The target is a flavin reductase like domain-containing protein: MNAERFRDVMASFPSGVVVLTAFGHDSQPRGLTVSAFCAVSLEPPLALACIDKTSNTLPAVEHTGGFTANILAAGREQLARRMATKVTDKFDSIRWRRPNSPIGGPILEEDAAAYAVCTLRDTIEAGDHWVLVGLVTEGDHREGVAPMIFSRRGYHGLND

The starting nanobody, numbered sequentially along its chain: QVQLVESGGGLVQAGGSLRLSCAASGYISNTLQDGWFRQAPGKEREGVAAMISRNGNALYADSVKGRFTISRDKGKNTVYLQMDSLKPEDTATYYCAALSLDYNKRAFDHWGQGTQVTVSS

All structures and outcomes here are computed predictions, not measurements, and real binding may differ.

## Trial 1

Which way does affinity move with p.Leu59Gly in the binder's CDR2? Sharply downward, by prediction. In the starting design, our first template, Leu59 rests against the target's Thr64, Pro102 and Ile103. With glycine, no reliable binding arrangement emerges. Removing the side chain probably leaves that largely nonpolar patch uncovered and loosens the binder's backbone.

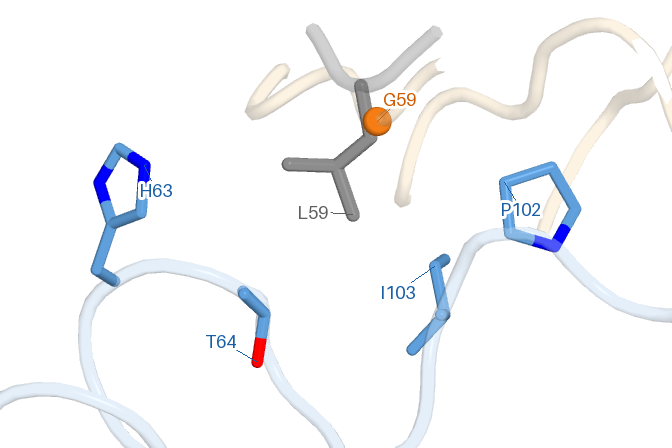
p.Leu59Gly, with the old side chain gray, the new residue orange, and target His63, Thr64, Pro102 and Ile103 blue. Only one of the repeated predictions is pictured each time, with dashes for its possible hydrogen bonds; the text goes by what most predictions agree on, which may be fewer bonds.

## Trial 2

Would the CDR1 variant p.Leu32His bind more weakly than the template, or more strongly? Far more weakly, the prediction says. Leu32 lies on the target's strand residues Thr119 and Leu135, whereas the histidine variant cannot be placed with confidence. A flat, polar ring may be a poor partner for the target's leucine.

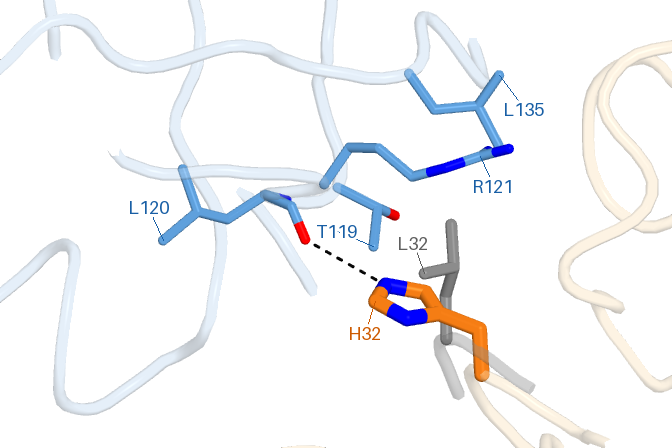
p.Leu32His beside target Thr119, Leu120, Arg121 and Leu135.

## Trial 3

Do p.Gln33Tyr in CDR1 and p.Leu101Ile in CDR3 undermine what the template does well? No, they build on its predicted binding, and this becomes the template. Binder position 33 loses its hydrogen bond to target Thr119 but stays against target Ile103. Binder Ile101 keeps the contact with target Arg121 and adds Leu135, while framework Phe37 now meets target Pro102. Broader nonpolar contact plausibly outweighs the lost bond, though neither replacement can be credited alone.

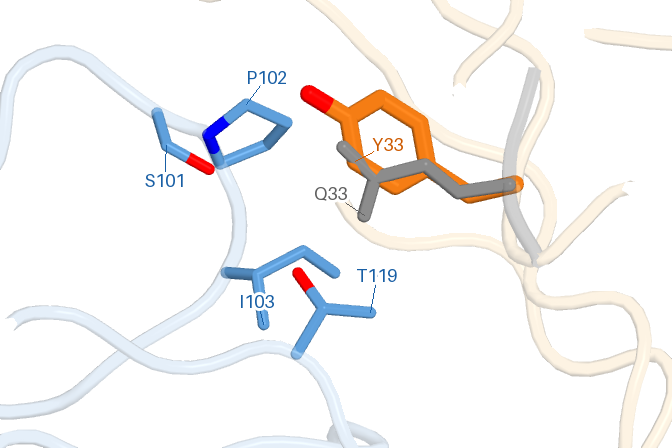
p.Gln33Tyr with target Ser101, Pro102, Ile103 and Thr119.

## Trial 4

What do p.Asn57Arg in CDR2 and p.Ile101Leu in CDR3 do to the bound state? The modelled complex is greatly destabilised, with no dependable geometry left. In the template, Asn57 hydrogen-bonds to both backbone and side chain of target His63, and Ile101 touches target Arg121 and Leu135. The starting design accommodates Leu101, so suspicion falls on arginine, perhaps too long to reproduce those bonds, but it is not tested alone.

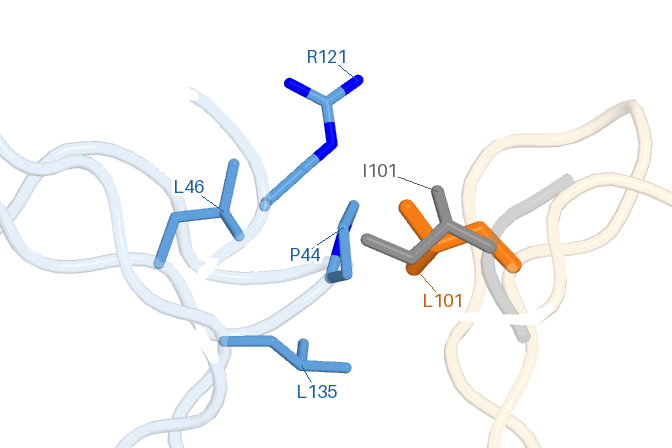
p.Ile101Leu among target Pro44, Leu46, Arg121 and Leu135.

## Trial 5

Would p.Asn55Leu in CDR2 be preferred for engaging the target? No, the template is predicted to bind far better. Asn55 hydrogen-bonds to the backbone of the target's helical Glu62 and His63. A leucine side chain cannot make such bonds, which may be why the variant finds no convincing position.

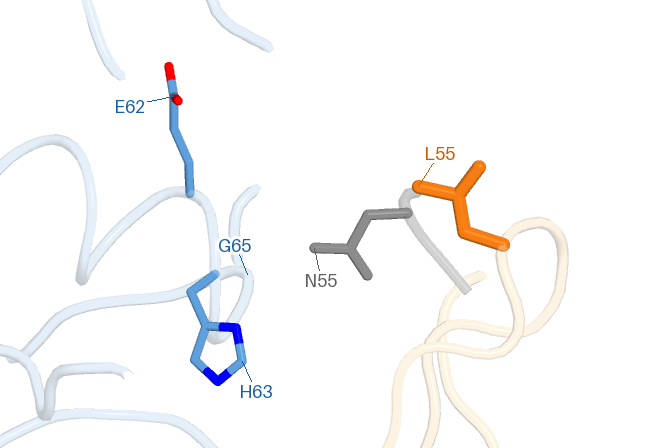
p.Asn55Leu laid onto the template's pose, near target Glu62, His63 and Gly65.

## Trial 6

Where does affinity go with p.Ile52Val in CDR2 plus p.Tyr103Glu and p.Phe108Lys in CDR3? Upward, as computed, and all three enter the template. Binder Ile52 touches target Ile103; the smaller valine meets target Thr64 instead. Neither CDR3 position holds a steady contact before or after. Valine may fit more comfortably, and charged residues may suit sites away from the interface, but these contributions cannot be separated.

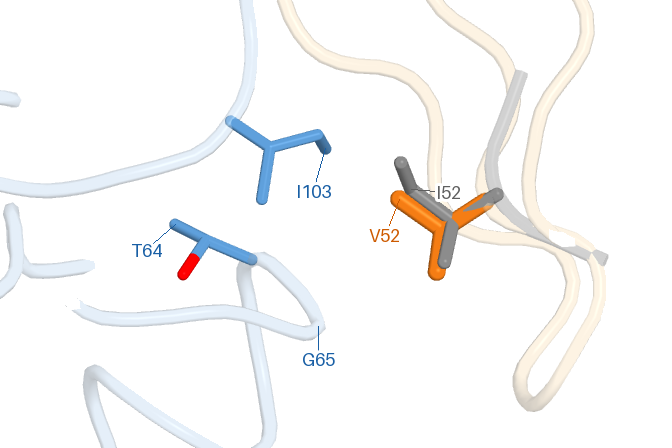
p.Ile52Val beside target Thr64, Gly65 and Ile103.

## Trial 7

Would p.Tyr33Trp in CDR1 with p.Leu99Phe in CDR3 make binding weaker or stronger? Weaker is the expectation. Binder Tyr33 covers target Pro102 and Ile103; tryptophan also reaches Ser101 and Thr119, hydrogen-bonding to the latter. However, binder Leu99 sits on target Thr119, Leu135 and Thr137, and phenylalanine keeps no lasting contact. The loss on the strands may outweigh the larger ring's gains.

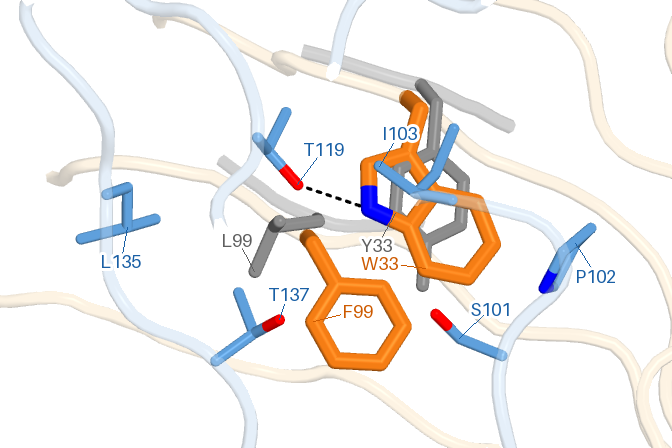
p.Tyr33Trp and p.Leu99Phe with target Pro102, Ile103, Thr119, Leu135 and Thr137.

## Trial 8

Do p.Tyr33Leu in CDR1 and p.Leu99Asn and p.Ala107Asp in CDR3 undermine the template? Yes, predicted binding suffers badly, and the variant's placement is uncertain. The template's Tyr33 lies against target Pro102 and Ile103, while its Leu99 and Ala107 both touch target Leu135. Setting an amide and a charge beside that leucine is probably costly, and losing the aromatic ring may contribute.

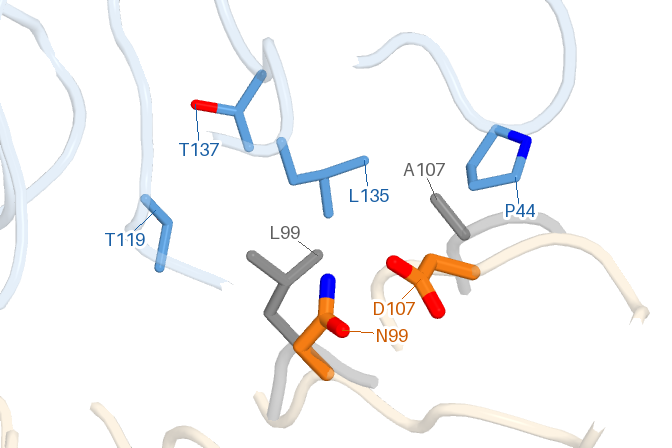
p.Ala107Asp and p.Leu99Asn laid onto the template's pose, near target Pro44, Thr119, Leu135 and Thr137.

## Trial 9

How would you characterise the effect of p.Leu59Thr in CDR2 on the bound state? Its predicted stability is essentially unaltered, so the template keeps leucine. Leu59 now contacts target His63 and Thr64. Threonine retains Thr64 and hydrogen-bonds to the backbone of target Pro102. Elsewhere, binder Ala50 gains target Ile103 and binder Leu99 loses target Thr137. Unlike glycine, threonine seems to repay what it gives up.

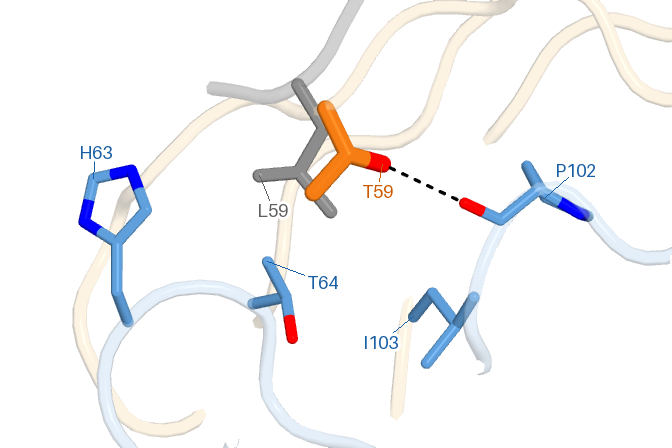
p.Leu59Thr with target His63, Thr64, Pro102 and Ile103.

## Trial 10

Would p.Lys105Asn in CDR3 be preferred over the template? Yes, it is predicted to bind better and is carried forward. Both lysine and asparagine only graze the target's Glu43 and Pro44, and binder Arg106 stops packing against Glu43. These contacts do not explain the improvement.

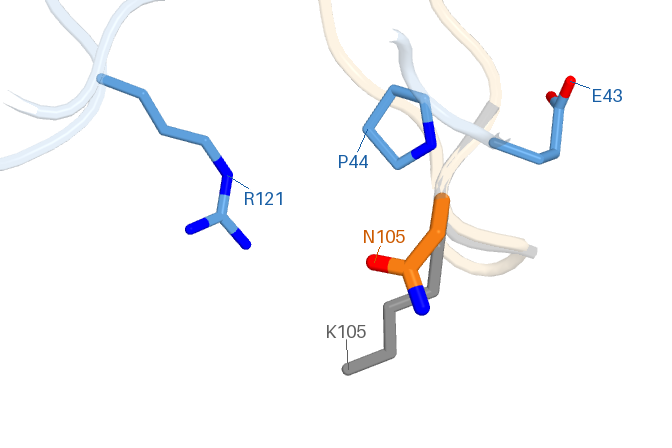
p.Lys105Asn near target Glu43, Pro44 and Arg121.

## Trial 11

Which direction does affinity take with p.Asn55His in CDR2 and p.Ala107Leu in CDR3? Steeply downward, in the prediction. Histidine keeps the backbone hydrogen bond to target Glu62 but loses the one to His63. Binder Leu107 extends from target Leu135 to Thr137, and binder Val52 gains target Ile103, yet binder Leu99 comes away from target Thr119 and Leu135. Crowding by the new leucine, the missing bond, or both could be responsible.

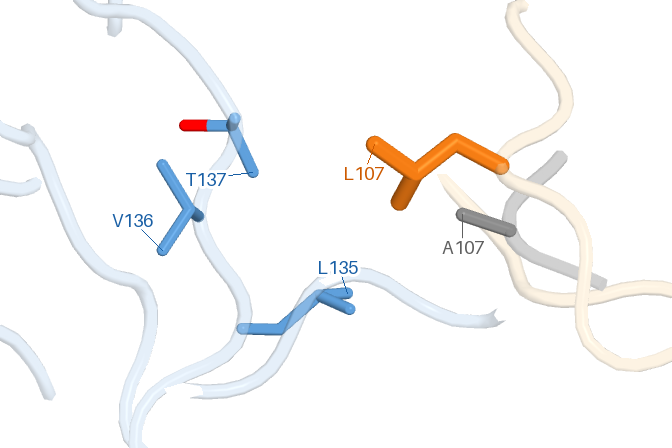
p.Ala107Leu beside target Leu135, Val136 and Thr137.

## Trial 12

Would the CDR2 variant p.Ser53Ala bind more weakly or more strongly? Probably neither; the predictions are roughly equal, and serine stays. Neither residue has a consistent contact with the target, so the hydroxyl appears to contribute little to the interface.

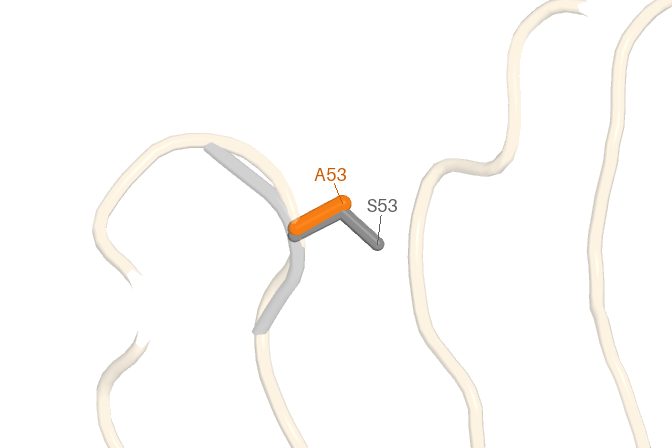
p.Ser53Ala, with no target residue close enough to draw.

## Trial 13

Does p.Leu32Ile in CDR1 undercut the template? Yes, it weakens predicted binding. Isoleucine keeps target Thr119 but loses Leu135. Binder Phe37 also leaves target Pro102, binder Leu99 leaves target Thr119, and binder Arg54 loses its hydrogen bond to target Thr123. A new salt bridge from binder Arg106 to target Glu43 apparently cannot compensate. Taken with the histidine result, this suggests that leucine's shape matters as well as its hydrophobicity.

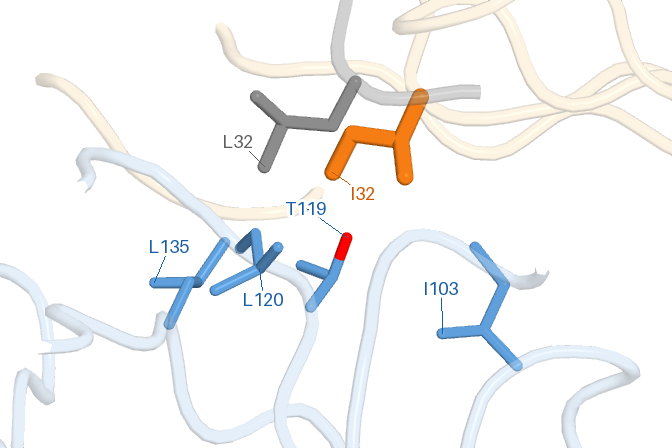
p.Leu32Ile among target Ile103, Thr119, Leu120 and Leu135.

## Trial 14

What becomes of the bound state with p.Leu99Ile, p.Ile101Leu and p.Arg106Leu, all in CDR3? It is predicted to be strongly destabilised. Binder Ile99 loses target Thr119 and only brushes Leu135 and Thr137. Binder Leu101 keeps target Arg121 but trades Leu135 for Pro44, and binder Leu106 settles against target Glu43, which arginine only skims.

The binder's Ala107, Val52 and Leu59 lose target Leu135, Thr64 and His63 respectively, although framework Gly47 gains a backbone hydrogen bond with target Asn100. No single replacement can be blamed, but uncovering Leu135 is a plausible cause.

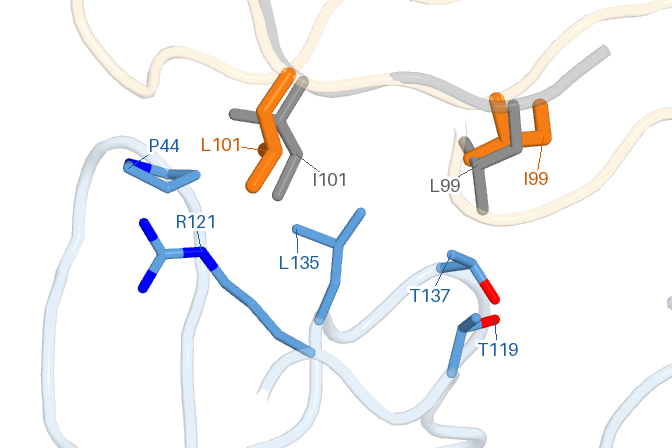
p.Ile101Leu and p.Leu99Ile with target Pro44, Thr119, Arg121, Leu135 and Thr137.

## Trial 15

Would you choose p.Val52Ser in CDR2 over the template? No, the template is expected to bind much better. Valine sits against target Thr64, whereas serine scarcely reaches Thr64 and Gly65. Since isoleucine also makes packing contact from this position, the site seems to need nonpolar bulk that serine lacks.

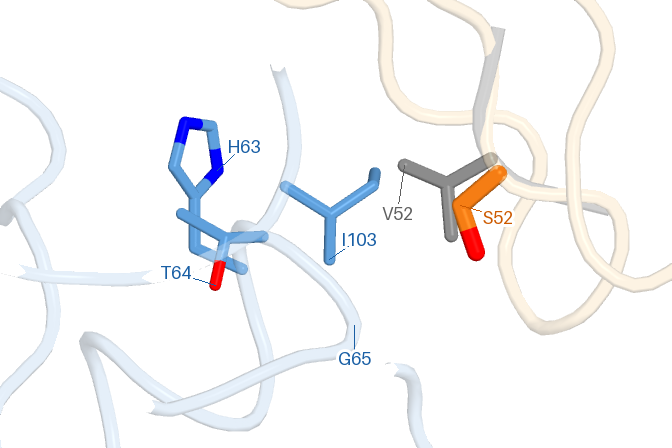
p.Val52Ser near target His63, Thr64, Gly65 and Ile103.

## Trial 16

How does affinity move with p.Tyr33Asp, p.Ala50Ser and p.Leu99Tyr, one in each CDR? Far downward, as modelled, and no trustworthy complex results. The template's Tyr33 touches target Pro102 and Ile103, its Ala50 shares Pro102, and its Leu99 spans target Thr119, Leu135 and Thr137. A charge and a hydroxyl probably suit the nonpolar loop residues poorly, while tyrosine, like phenylalanine, may not fit the strands. Their individual costs remain unknown.

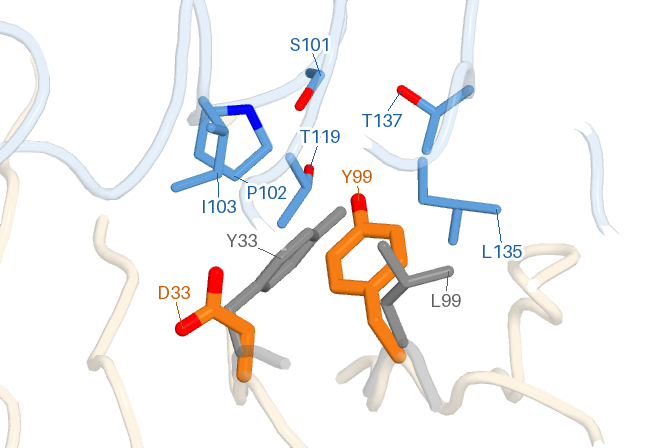
p.Leu99Tyr and p.Tyr33Asp laid onto the template's pose, by target Pro102, Ile103, Thr119, Leu135 and Thr137.

## Trial 17

Would p.Tyr33Lys in CDR1 with p.Val52Ile and p.Leu59Pro in CDR2 give weaker or stronger binding? Much weaker, by prediction, with the binder's position unresolved. In the template, Tyr33 covers target Pro102 and Ile103, Val52 meets target Thr64, and Leu59 meets target His63 and Thr64. Earlier templates accommodate Ile52, so the likelier culprits are lysine's charge and proline's constraint on the backbone, though neither is isolated.

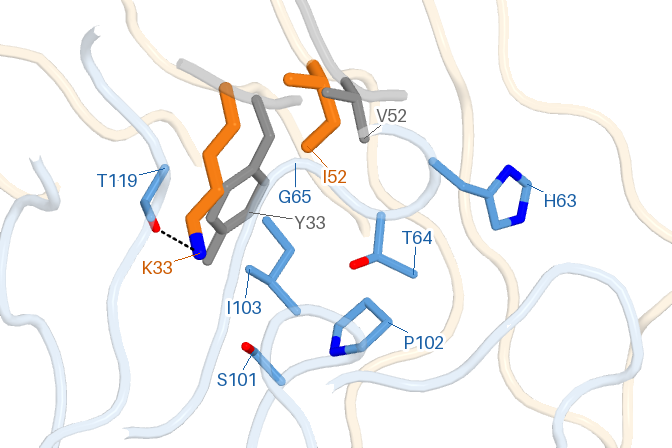
p.Tyr33Lys and p.Val52Ile with target His63, Thr64, Pro102 and Ile103.

## Trial 18

Do p.Tyr33Asn in CDR1 and p.Ile101Asn and p.Asn105Lys in CDR3 undermine the template's predicted binding? Yes, severely. Binder Asn33 holds target Ile103 but not Pro102. Binder Asn101 touches and hydrogen-bonds to target Arg121 but gives up Leu135. Lys105 reverses a favourable replacement and makes no stable contact.

The binder's Phe37, Leu59 and Leu99 lose target Pro102, His63 and Thr137 respectively, while its Gly47, Ala50 and Leu59 gain target Asn100, Ile103 and Pro102. The new contacts seem not to repay the lost packing, but the blame cannot be apportioned.

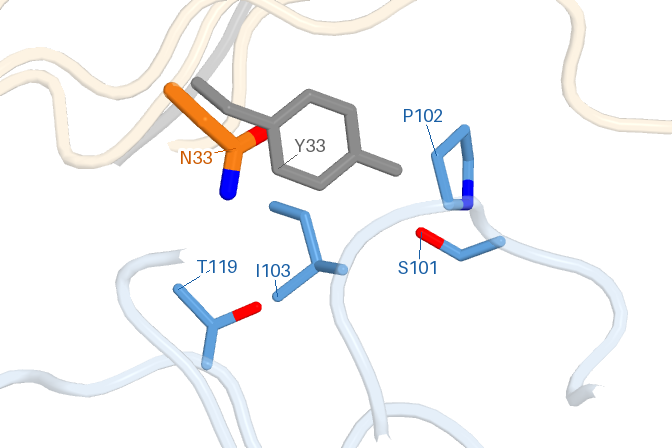
p.Tyr33Asn beside target Ser101, Pro102, Ile103 and Thr119.

## What the target wants

The best design is the template from trial 10: QVQLVESGGGLVQAGGSLRLSCAASGYISNTLYDGWFRQAPGKEREGVAAMVSRNGNALYADSVKGRFTISRDKGKNTVYLQMDSLKPEDTATYYCAALSIDENNRAKDHWGQGTQVTVSS

It carries p.Gln33Tyr, p.Ile52Val, p.Leu101Ile, p.Tyr103Glu, p.Lys105Asn and p.Phe108Lys. It is predicted to bind far better than the starting design, with moderate confidence in the modelled interface.

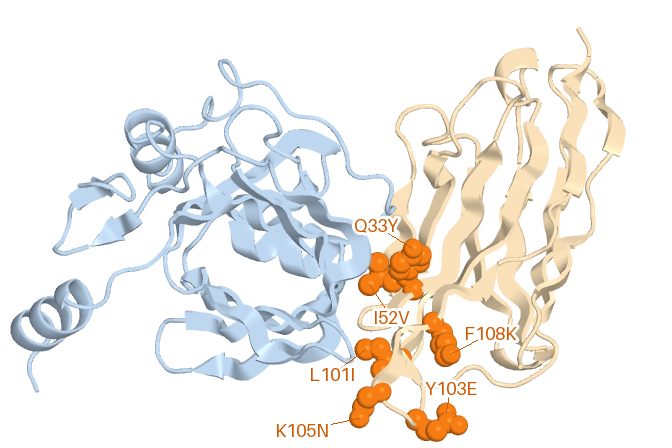
The final complex, with the target pale blue, the binder pale orange and side chains that differ from the start as orange spheres.

The predictions favour closely fitted aliphatic side chains around the target's Leu135, supplied by binder Leu32, Leu99, Ile101 and Ala107. On the target's Pro102 and Ile103 loop, they favour binder Tyr33, supported by Phe37 and Ala50. At the target's helix, they favour binder Asn55 and Asn57 for hydrogen bonds to the Glu62 and His63 stretch, with Val52 and either leucine or threonine at binder position 59 against Thr64. Binder Arg54, Asp62 and Lys65 add polar contacts, but their importance is untested.

Away from these contacts, the predictions prefer asparagine to lysine at binder position 105, and accept alanine at 53 and charges at 103 and 108. They argue against stripping bulk from binder positions 52 or 59, removing hydrogen bonding at 55, or reshaping Leu32. Less certainly, because those replacements come in combination, they discourage charged or small polar residues on the nonpolar patches and larger side chains at binder positions 99 and 107.